Engineer: The target is the DUF2914 domain-containing protein from Terrabacteria group bacterium ANGP1, and the binder is a 63-residue minibinder.

Target sequence: MAKRFDRSLMAGLVLGALIAASSAPPAVARELPLILITLTSPVSRGHDARVAVRTAPGTQCMLLFHYQAGATAKNLAMPKRADDKGRVSWRWRVDPHAVPGSWPIVVHCTDEFKGSVEQRRLEMPFVVR
Starting binder sequence: DLLSKFSEEELPYLRDEFRKMRIMIRSENKELKKQGKDNLITDEETKEMFQNLIEQKLEEKQQ

Everything we discuss, structures and binding effects alike, comes from computed models of the complex and how favorably they are judged, not from measurement. The first variant is Tyr13Arg, on the binder's first helix, which trades an aromatic ring for a positive charge. How does it fare?

Analyst: It is predicted to be strongly beneficial, so Arg13 is carried forward. The contacts don't explain why: neither Tyr13 nor Arg13 holds a lasting contact with the target in its model.

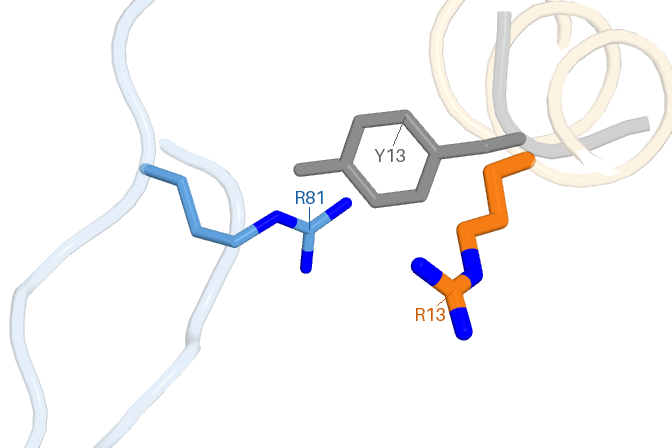
Close-up of Tyr13Arg, with the old side chain in gray, the new one in orange and the target's Arg81 in blue. Here and below, any dashes link polar atoms that lie close in one sampled model; only those that persist from model to model count as bonds in the text.

Engineer: With Arg13 in place, the next change is Leu53Tyr, on the second helix. It swaps a greasy side chain for a larger aromatic one with a hydroxyl.

Analyst: It comes out ahead in the prediction, by a plain margin, and becomes the current lead. Leu53 already touches the target's Pro79, and Tyr53 keeps that contact. A likely reason is that a flat aromatic ring covers a proline better than leucine does. Nearby, the binder's Arg13 and Glu17 now also touch the target's Arg81.

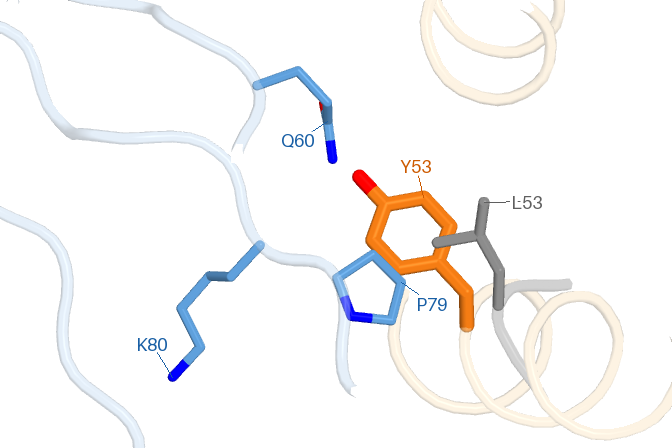
Close-up of Leu53Tyr, with the target's Gln60, Pro79 and Lys80.

Engineer: Now two changes together: Glu17Phe on the first helix and Glu45His on the second. Both remove a negative charge.

Analyst: Predicted affinity decreases, so the current lead stays. In the lead, Glu17 forms a salt bridge with the target's Arg81 and lies against Gln60. Phe17 touches both, plus Pro79 and Lys80, but cannot form the salt bridge. At the other site, Glu45's side chain hydrogen-bonds to the target's Asn75, while His45 only touches it. Lost charge pairing probably matters, though the pair can't be separated here.

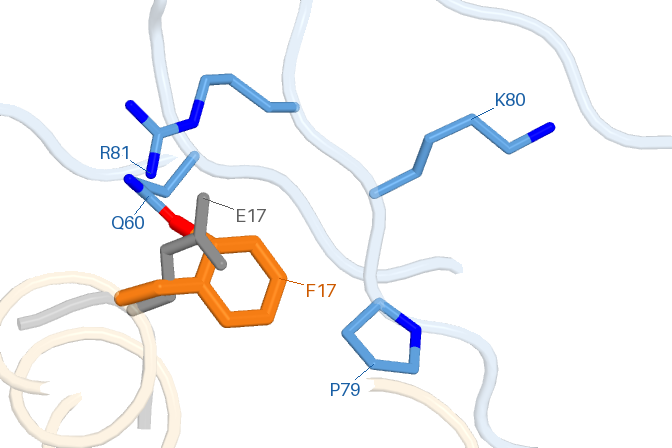
Close-up of Glu17Phe, with the target's Gln60, Pro79, Lys80 and Arg81.

Engineer: Another pair: Ile41Tyr, in the loop between the helices, and Glu59Lys, near the end of the second helix.

Analyst: This variant is predicted to improve binding, again by a plain margin, and both changes are carried forward. Ile41 touches the target's His66 and Asn75, whereas Tyr41 lies against Lys74. An aromatic ring can sit favorably beside a positive charge, which may help. Residue 59 touches nothing on the target before or after, but its share of the gain is unknown. Elsewhere, the binder's Glu28 picks up a hydrogen bond to the target's His108.

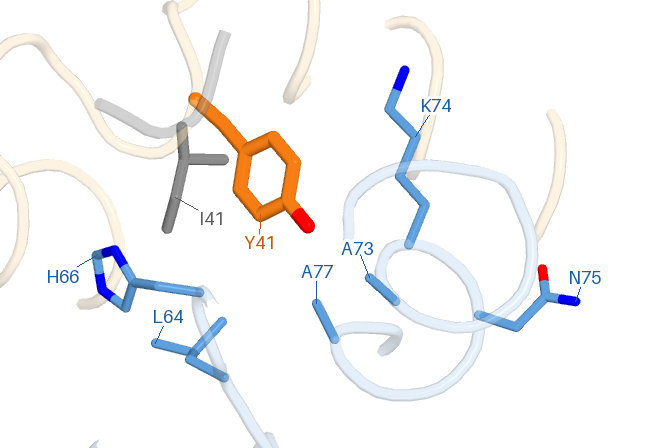
Close-up of Ile41Tyr, with the target's Leu64, His66, Ala73, Lys74, Asn75 and Ala77.

Engineer: Next is Ile54Val on the second helix, which trims one carbon from a greasy side chain.

Analyst: It is predicted to be neutral, and the current lead stays. Neither side chain contacts the target, and the two are so alike that a small effect is unsurprising.

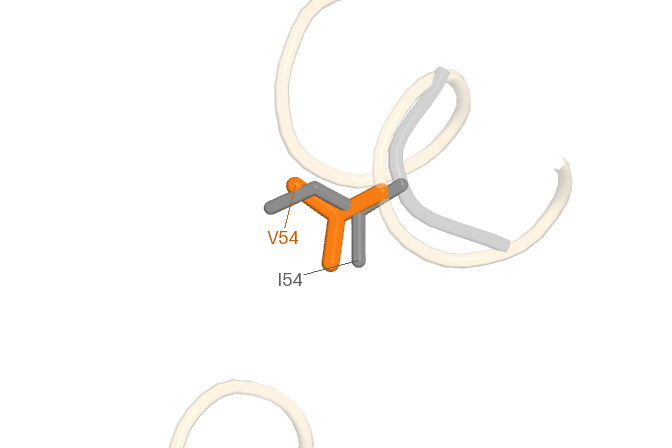
Close-up of Ile54Val, where no target residue is close enough to be drawn.

Engineer: What about Arg19Met, on the first helix? It replaces a charged side chain with a flexible, uncharged one.

Analyst: It falls far behind in the prediction. Arg19 forms a salt bridge with the target's Glu112, and Met19 offers only a faint touch on Val117. The likely cost is the lost positive charge, which leaves the target's acidic residue without its partner.

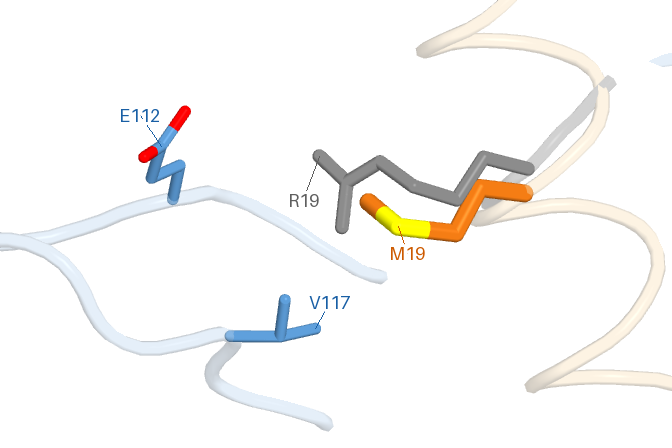
Close-up of Arg19Met, with the target's Glu112 and Val117.

Engineer: And Phe50Leu, on the second helix, which gives up an aromatic ring but stays greasy?

Analyst: It is predicted to be strongly deleterious, so Phe50 stays. Phe50 rests against the target's Pro79, and Leu50 makes no lasting contact. The smaller side chain probably cannot cover the proline as the ring does. The binder's Tyr41 also loses its contact with Lys74 in this model.

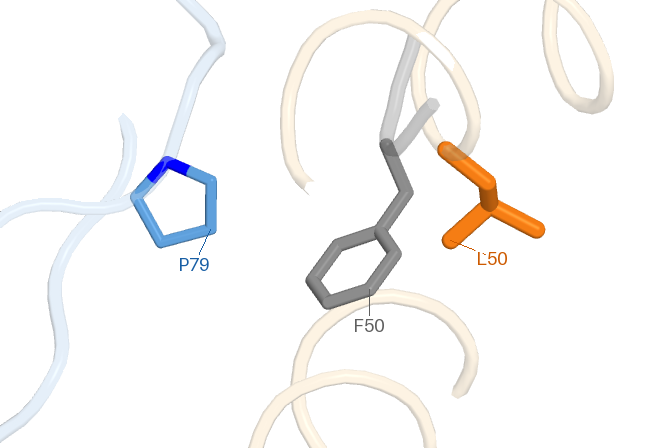
Close-up of Phe50Leu, with the target's Pro79.

Engineer: The next variant joins Ser27Gly on the first helix with Lys57Met on the second.

Analyst: Predicted affinity decreases sharply. Ser27 has only slight contact with the target's His108 and Gln119, and Gly27 keeps just the first. Residue 57 doesn't meet the target either way. Glycine tends to loosen a helix, which could contribute, but neither change is tested alone. Glu17's contacts with Gln60 and Phe50's with Pro79 disappear as well.

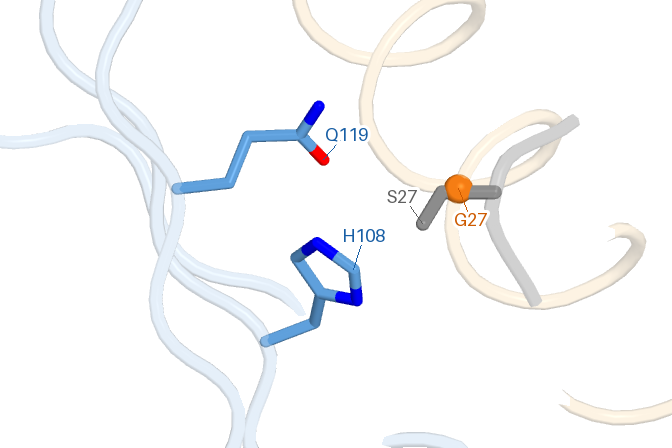
Close-up of Ser27Gly, with the target's His108 and Gln119.

Engineer: Then Ser7Asn, in the loop ahead of the first helix, together with Thr46Leu on the second helix.

Analyst: This one is predicted to impair binding severely, and the lead is unchanged. None of the four side chains involved touches the target, so direct contacts don't explain the drop. What does shift is around them: Tyr41 lets go of Lys74, and Phe50 of Pro79. Which change is responsible remains open.

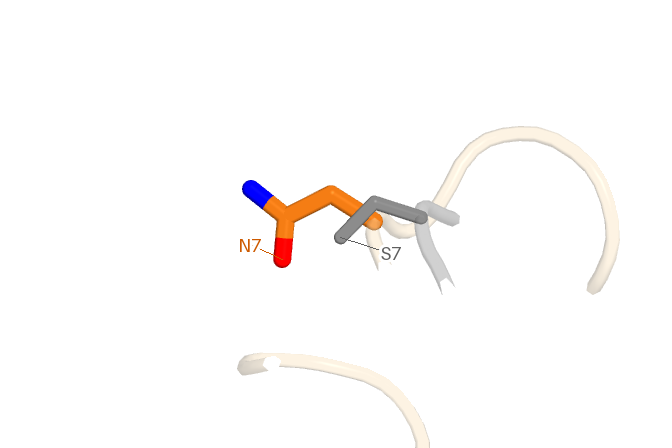
Close-up of Ser7Asn, where no target residue is close enough to be drawn.

Engineer: Tyr53Leu puts the original leucine back on the second helix, this time with Tyr41 and Lys59 present.

Analyst: It comes out far behind in the prediction. Tyr53 touches the target's Met78 and Pro79, while Leu53 only grazes Pro79. That agrees with the earlier gain from Leu53Tyr, and again the broad aromatic ring seems the better cover for this patch.

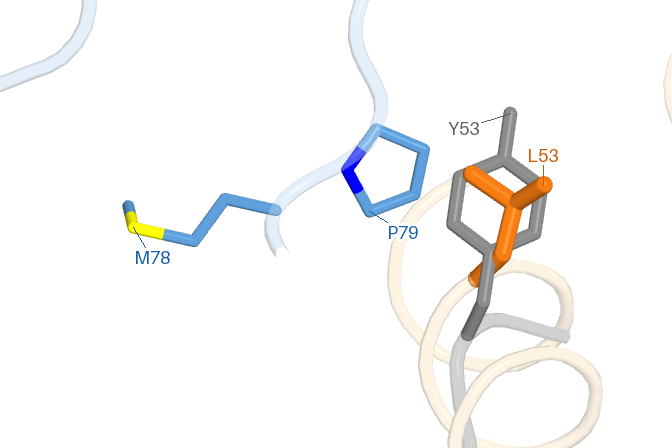
Close-up of Tyr53Leu, with the target's Met78 and Pro79.

Engineer: Back to the first helix with Arg19Asn: still polar, but shorter and uncharged.

Analyst: It is predicted to be strongly deleterious. Asn19 makes no lasting contact, so the salt bridge to the target's Glu112 is gone. Polarity alone does not appear to replace the positive charge. The binder's Lys20 and Met24 also lose their contacts with Gln60.

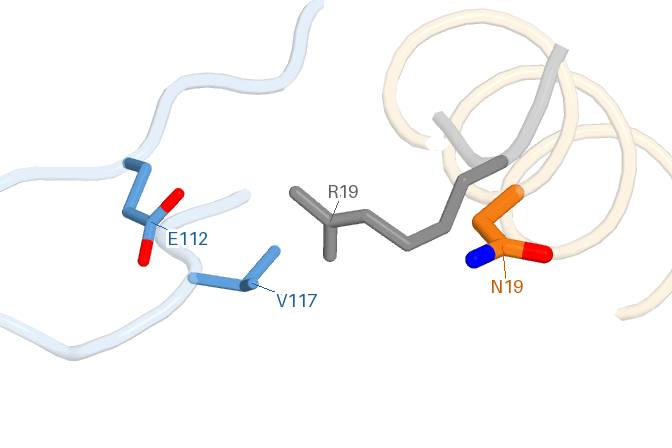
Close-up of Arg19Asn, with the target's Glu112 and Val117.

Engineer: Now Glu8Asp, in the leading loop, paired with Lys20Leu on the first helix.

Analyst: The pair comes out behind, by a plain margin, so Glu8 and Lys20 remain. Lys20 lies along the target's Gln60 and Thr110. Leu20 keeps both and adds Val117, so its own contacts don't explain the loss. Residue 8 touches nothing on the target before or after, and Phe50 comes away from Pro79. The two changes can't be told apart.

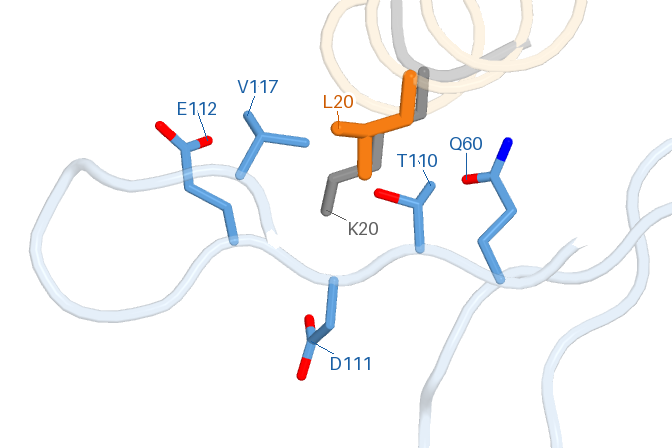
Close-up of Lys20Leu, with the target's Gln60, Thr110, Asp111, Glu112 and Val117.

Engineer: Leu32Phe, near the end of the first helix, puts a bulky ring where there was a smaller greasy side chain. Does the target accept it?

Analyst: Not in the prediction, where affinity decreases sharply. Leu32 touches the target's His66, and Phe32 has no lasting contact. The ring may simply be too large for the space. Nearby contacts shift too, with Tyr41 moving from Lys74 to Leu64.

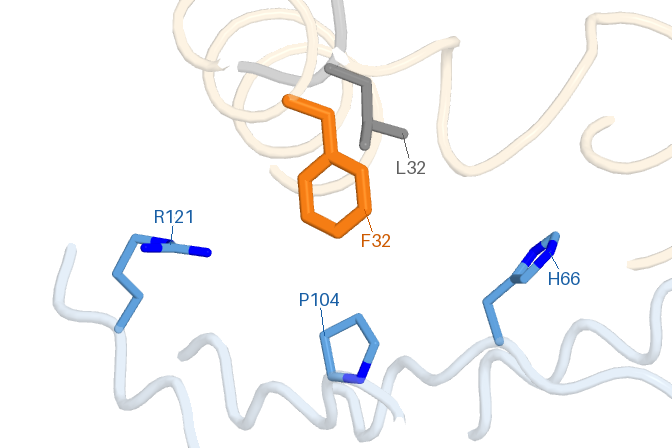
Close-up of Leu32Phe, with the target's His66, Pro104 and Arg121.

Engineer: Ile23Asn, also on the first helix, turns a greasy side chain polar.

Analyst: It is predicted to impair binding by a large margin. Ile23 only brushes the target's Gln119, so little direct contact is at stake. The variant's modelled placement is too uncertain to read any new contacts from. One possibility is that a polar side chain disturbs the binder's own packing.

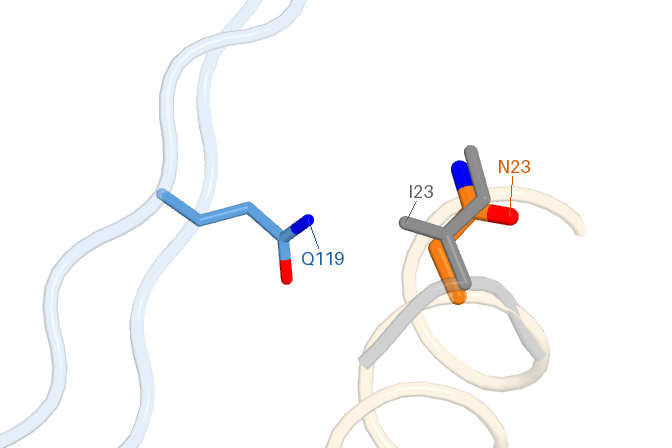
Close-up of Ile23Asn, laid onto the earlier design's pose, with the target's Gln119.

Engineer: Position 19 once more, with Arg19Leu, greasy and uncharged.

Analyst: Again it is predicted to be far worse. Leu19 has no lasting contact, and the salt bridge to Glu112 is lost. Methionine, asparagine and leucine all fall well short here, and what they share is the missing positive charge.

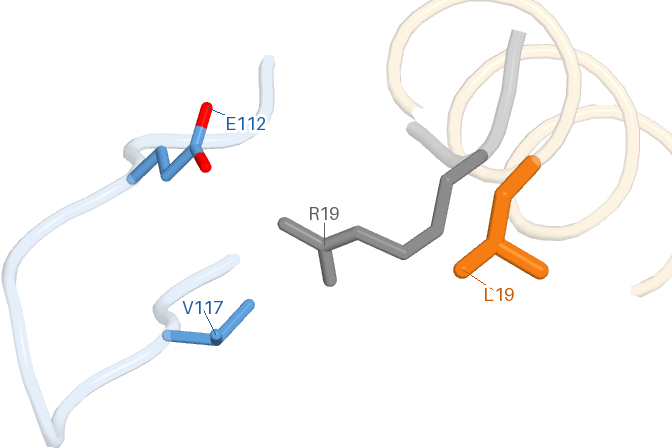
Close-up of Arg19Leu, with the target's Glu112 and Val117.

Engineer: Arg13Tyr restores the starting residue on the first helix, alongside Thr46Leu on the second.

Analyst: The pair is predicted to be strongly deleterious. Tyr13 gains a hydrogen bond to the target's Arg81, where Arg13 has no lasting contact, yet that doesn't rescue the variant. The result fits the earlier gain from Tyr13Arg, but Leu46 may carry part of the blame.

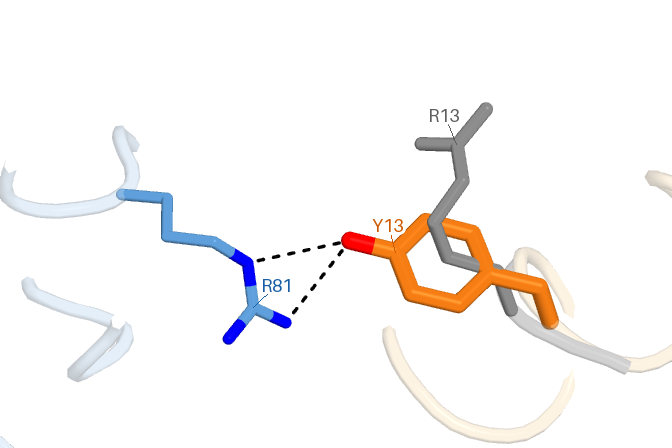
Close-up of Arg13Tyr, with the target's Arg81.

Engineer: Glu17Arg reverses the charge at a first-helix position we have already seen changed.

Analyst: It comes out behind in the prediction, by a plain margin. Glu17 pairs with the target's Arg81 and touches Gln60, where its backbone also hydrogen-bonds. Arg17 gives all that up and lies against Pro79. Two positive charges have no reason to attract, which probably explains the loss.

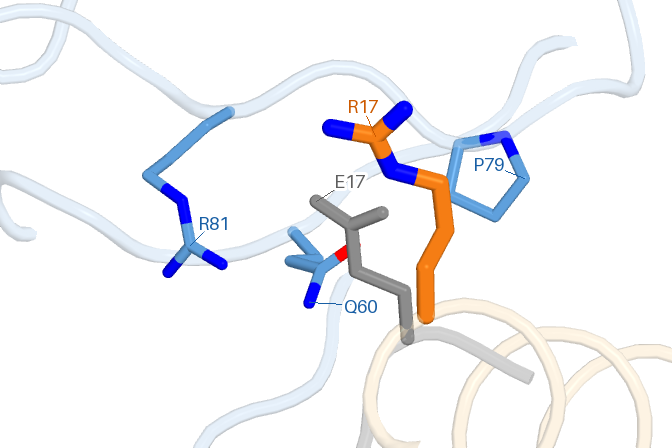
Close-up of Glu17Arg, with the target's Gln60, Pro79 and Arg81.

Engineer: Leu32Met tries a slimmer, more flexible greasy side chain where phenylalanine was tried.

Analyst: This too is predicted to impair binding by a large margin. Met32 still touches His66, so that contact alone can't account for the result. Leucine's particular shape may matter here, since neither the bulkier ring nor the flexible chain replaces it.

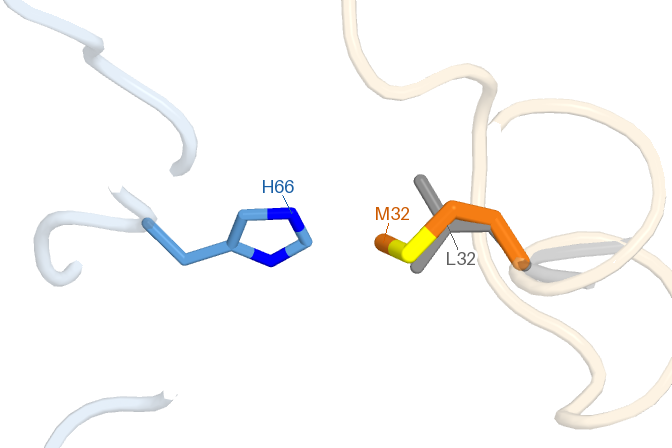
Close-up of Leu32Met, with the target's His66.

Engineer: And Tyr41Met, in the loop between the helices?

Analyst: It is predicted to be deleterious, by a plain margin, so Tyr41 stays. Met41 leaves the target's Lys74 and touches Ala77 instead. Losing the aromatic ring beside that lysine is a plausible cause. Glu28 also loses its contacts with His108.

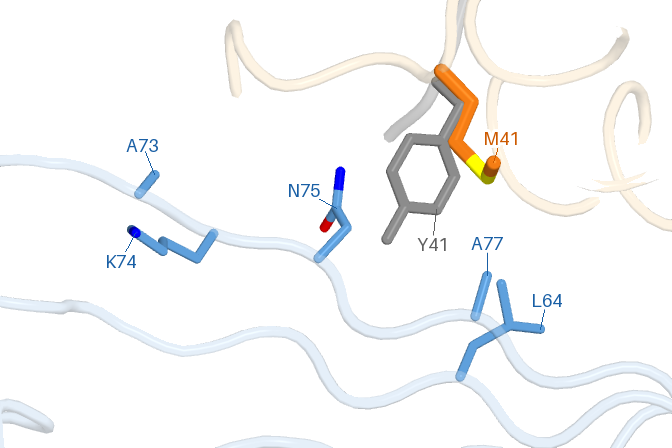
Close-up of Tyr41Met, with the target's Leu64, Ala73, Lys74, Asn75 and Ala77.

Engineer: So where does the design end up?

Analyst: The overall best carries Tyr13Arg, Leu53Tyr, Ile41Tyr and Glu59Lys, and is predicted to bind far better than the start.

Final binder sequence: DLLSKFSEEELPRLRDEFRKMRIMIRSENKELKKQGKDNLYTDEETKEMFQNYIEQKLKEKQQ

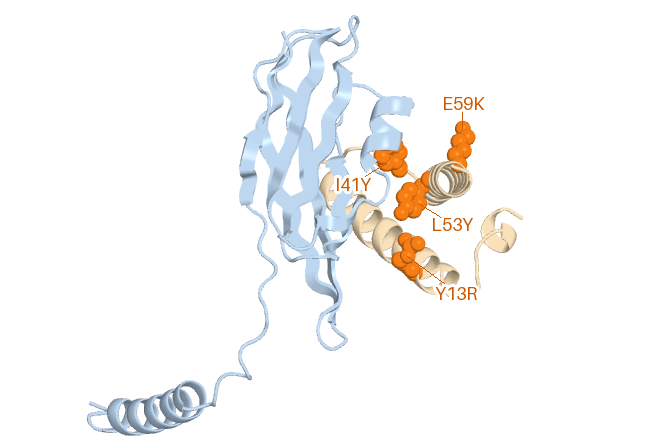
The whole final complex, with the target in pale blue, the binder in pale orange and the side chains that differ from the start as orange spheres.

Engineer: What does this target want from a binder?

Analyst: The predictions favor opposite charges on the first helix: a positive side chain at 19 for the target's Glu112, and a negative one at 17 for Arg81. The case is firmer at 19, where three uncharged replacements each fail alone. On the second helix, they favor aromatic rings at 50 and 53 over Met78 and Pro79, with leucine a poor substitute at both. Tyr41 suits Lys74 better than methionine does, though its gain over isoleucine came together with Lys59.

Leucine is favored at 32, near His66, and arginine at 13, for reasons the contacts don't show. Met21, Met24 and Glu28 also line the modelled interface, but no variant tests them.

What to avoid is losing the charge at 19, reversing it at 17, shrinking the rings at 50 and 53, or making 23 polar. Leu46 is worth caution too: both variants containing it fall far behind, but never without a second change.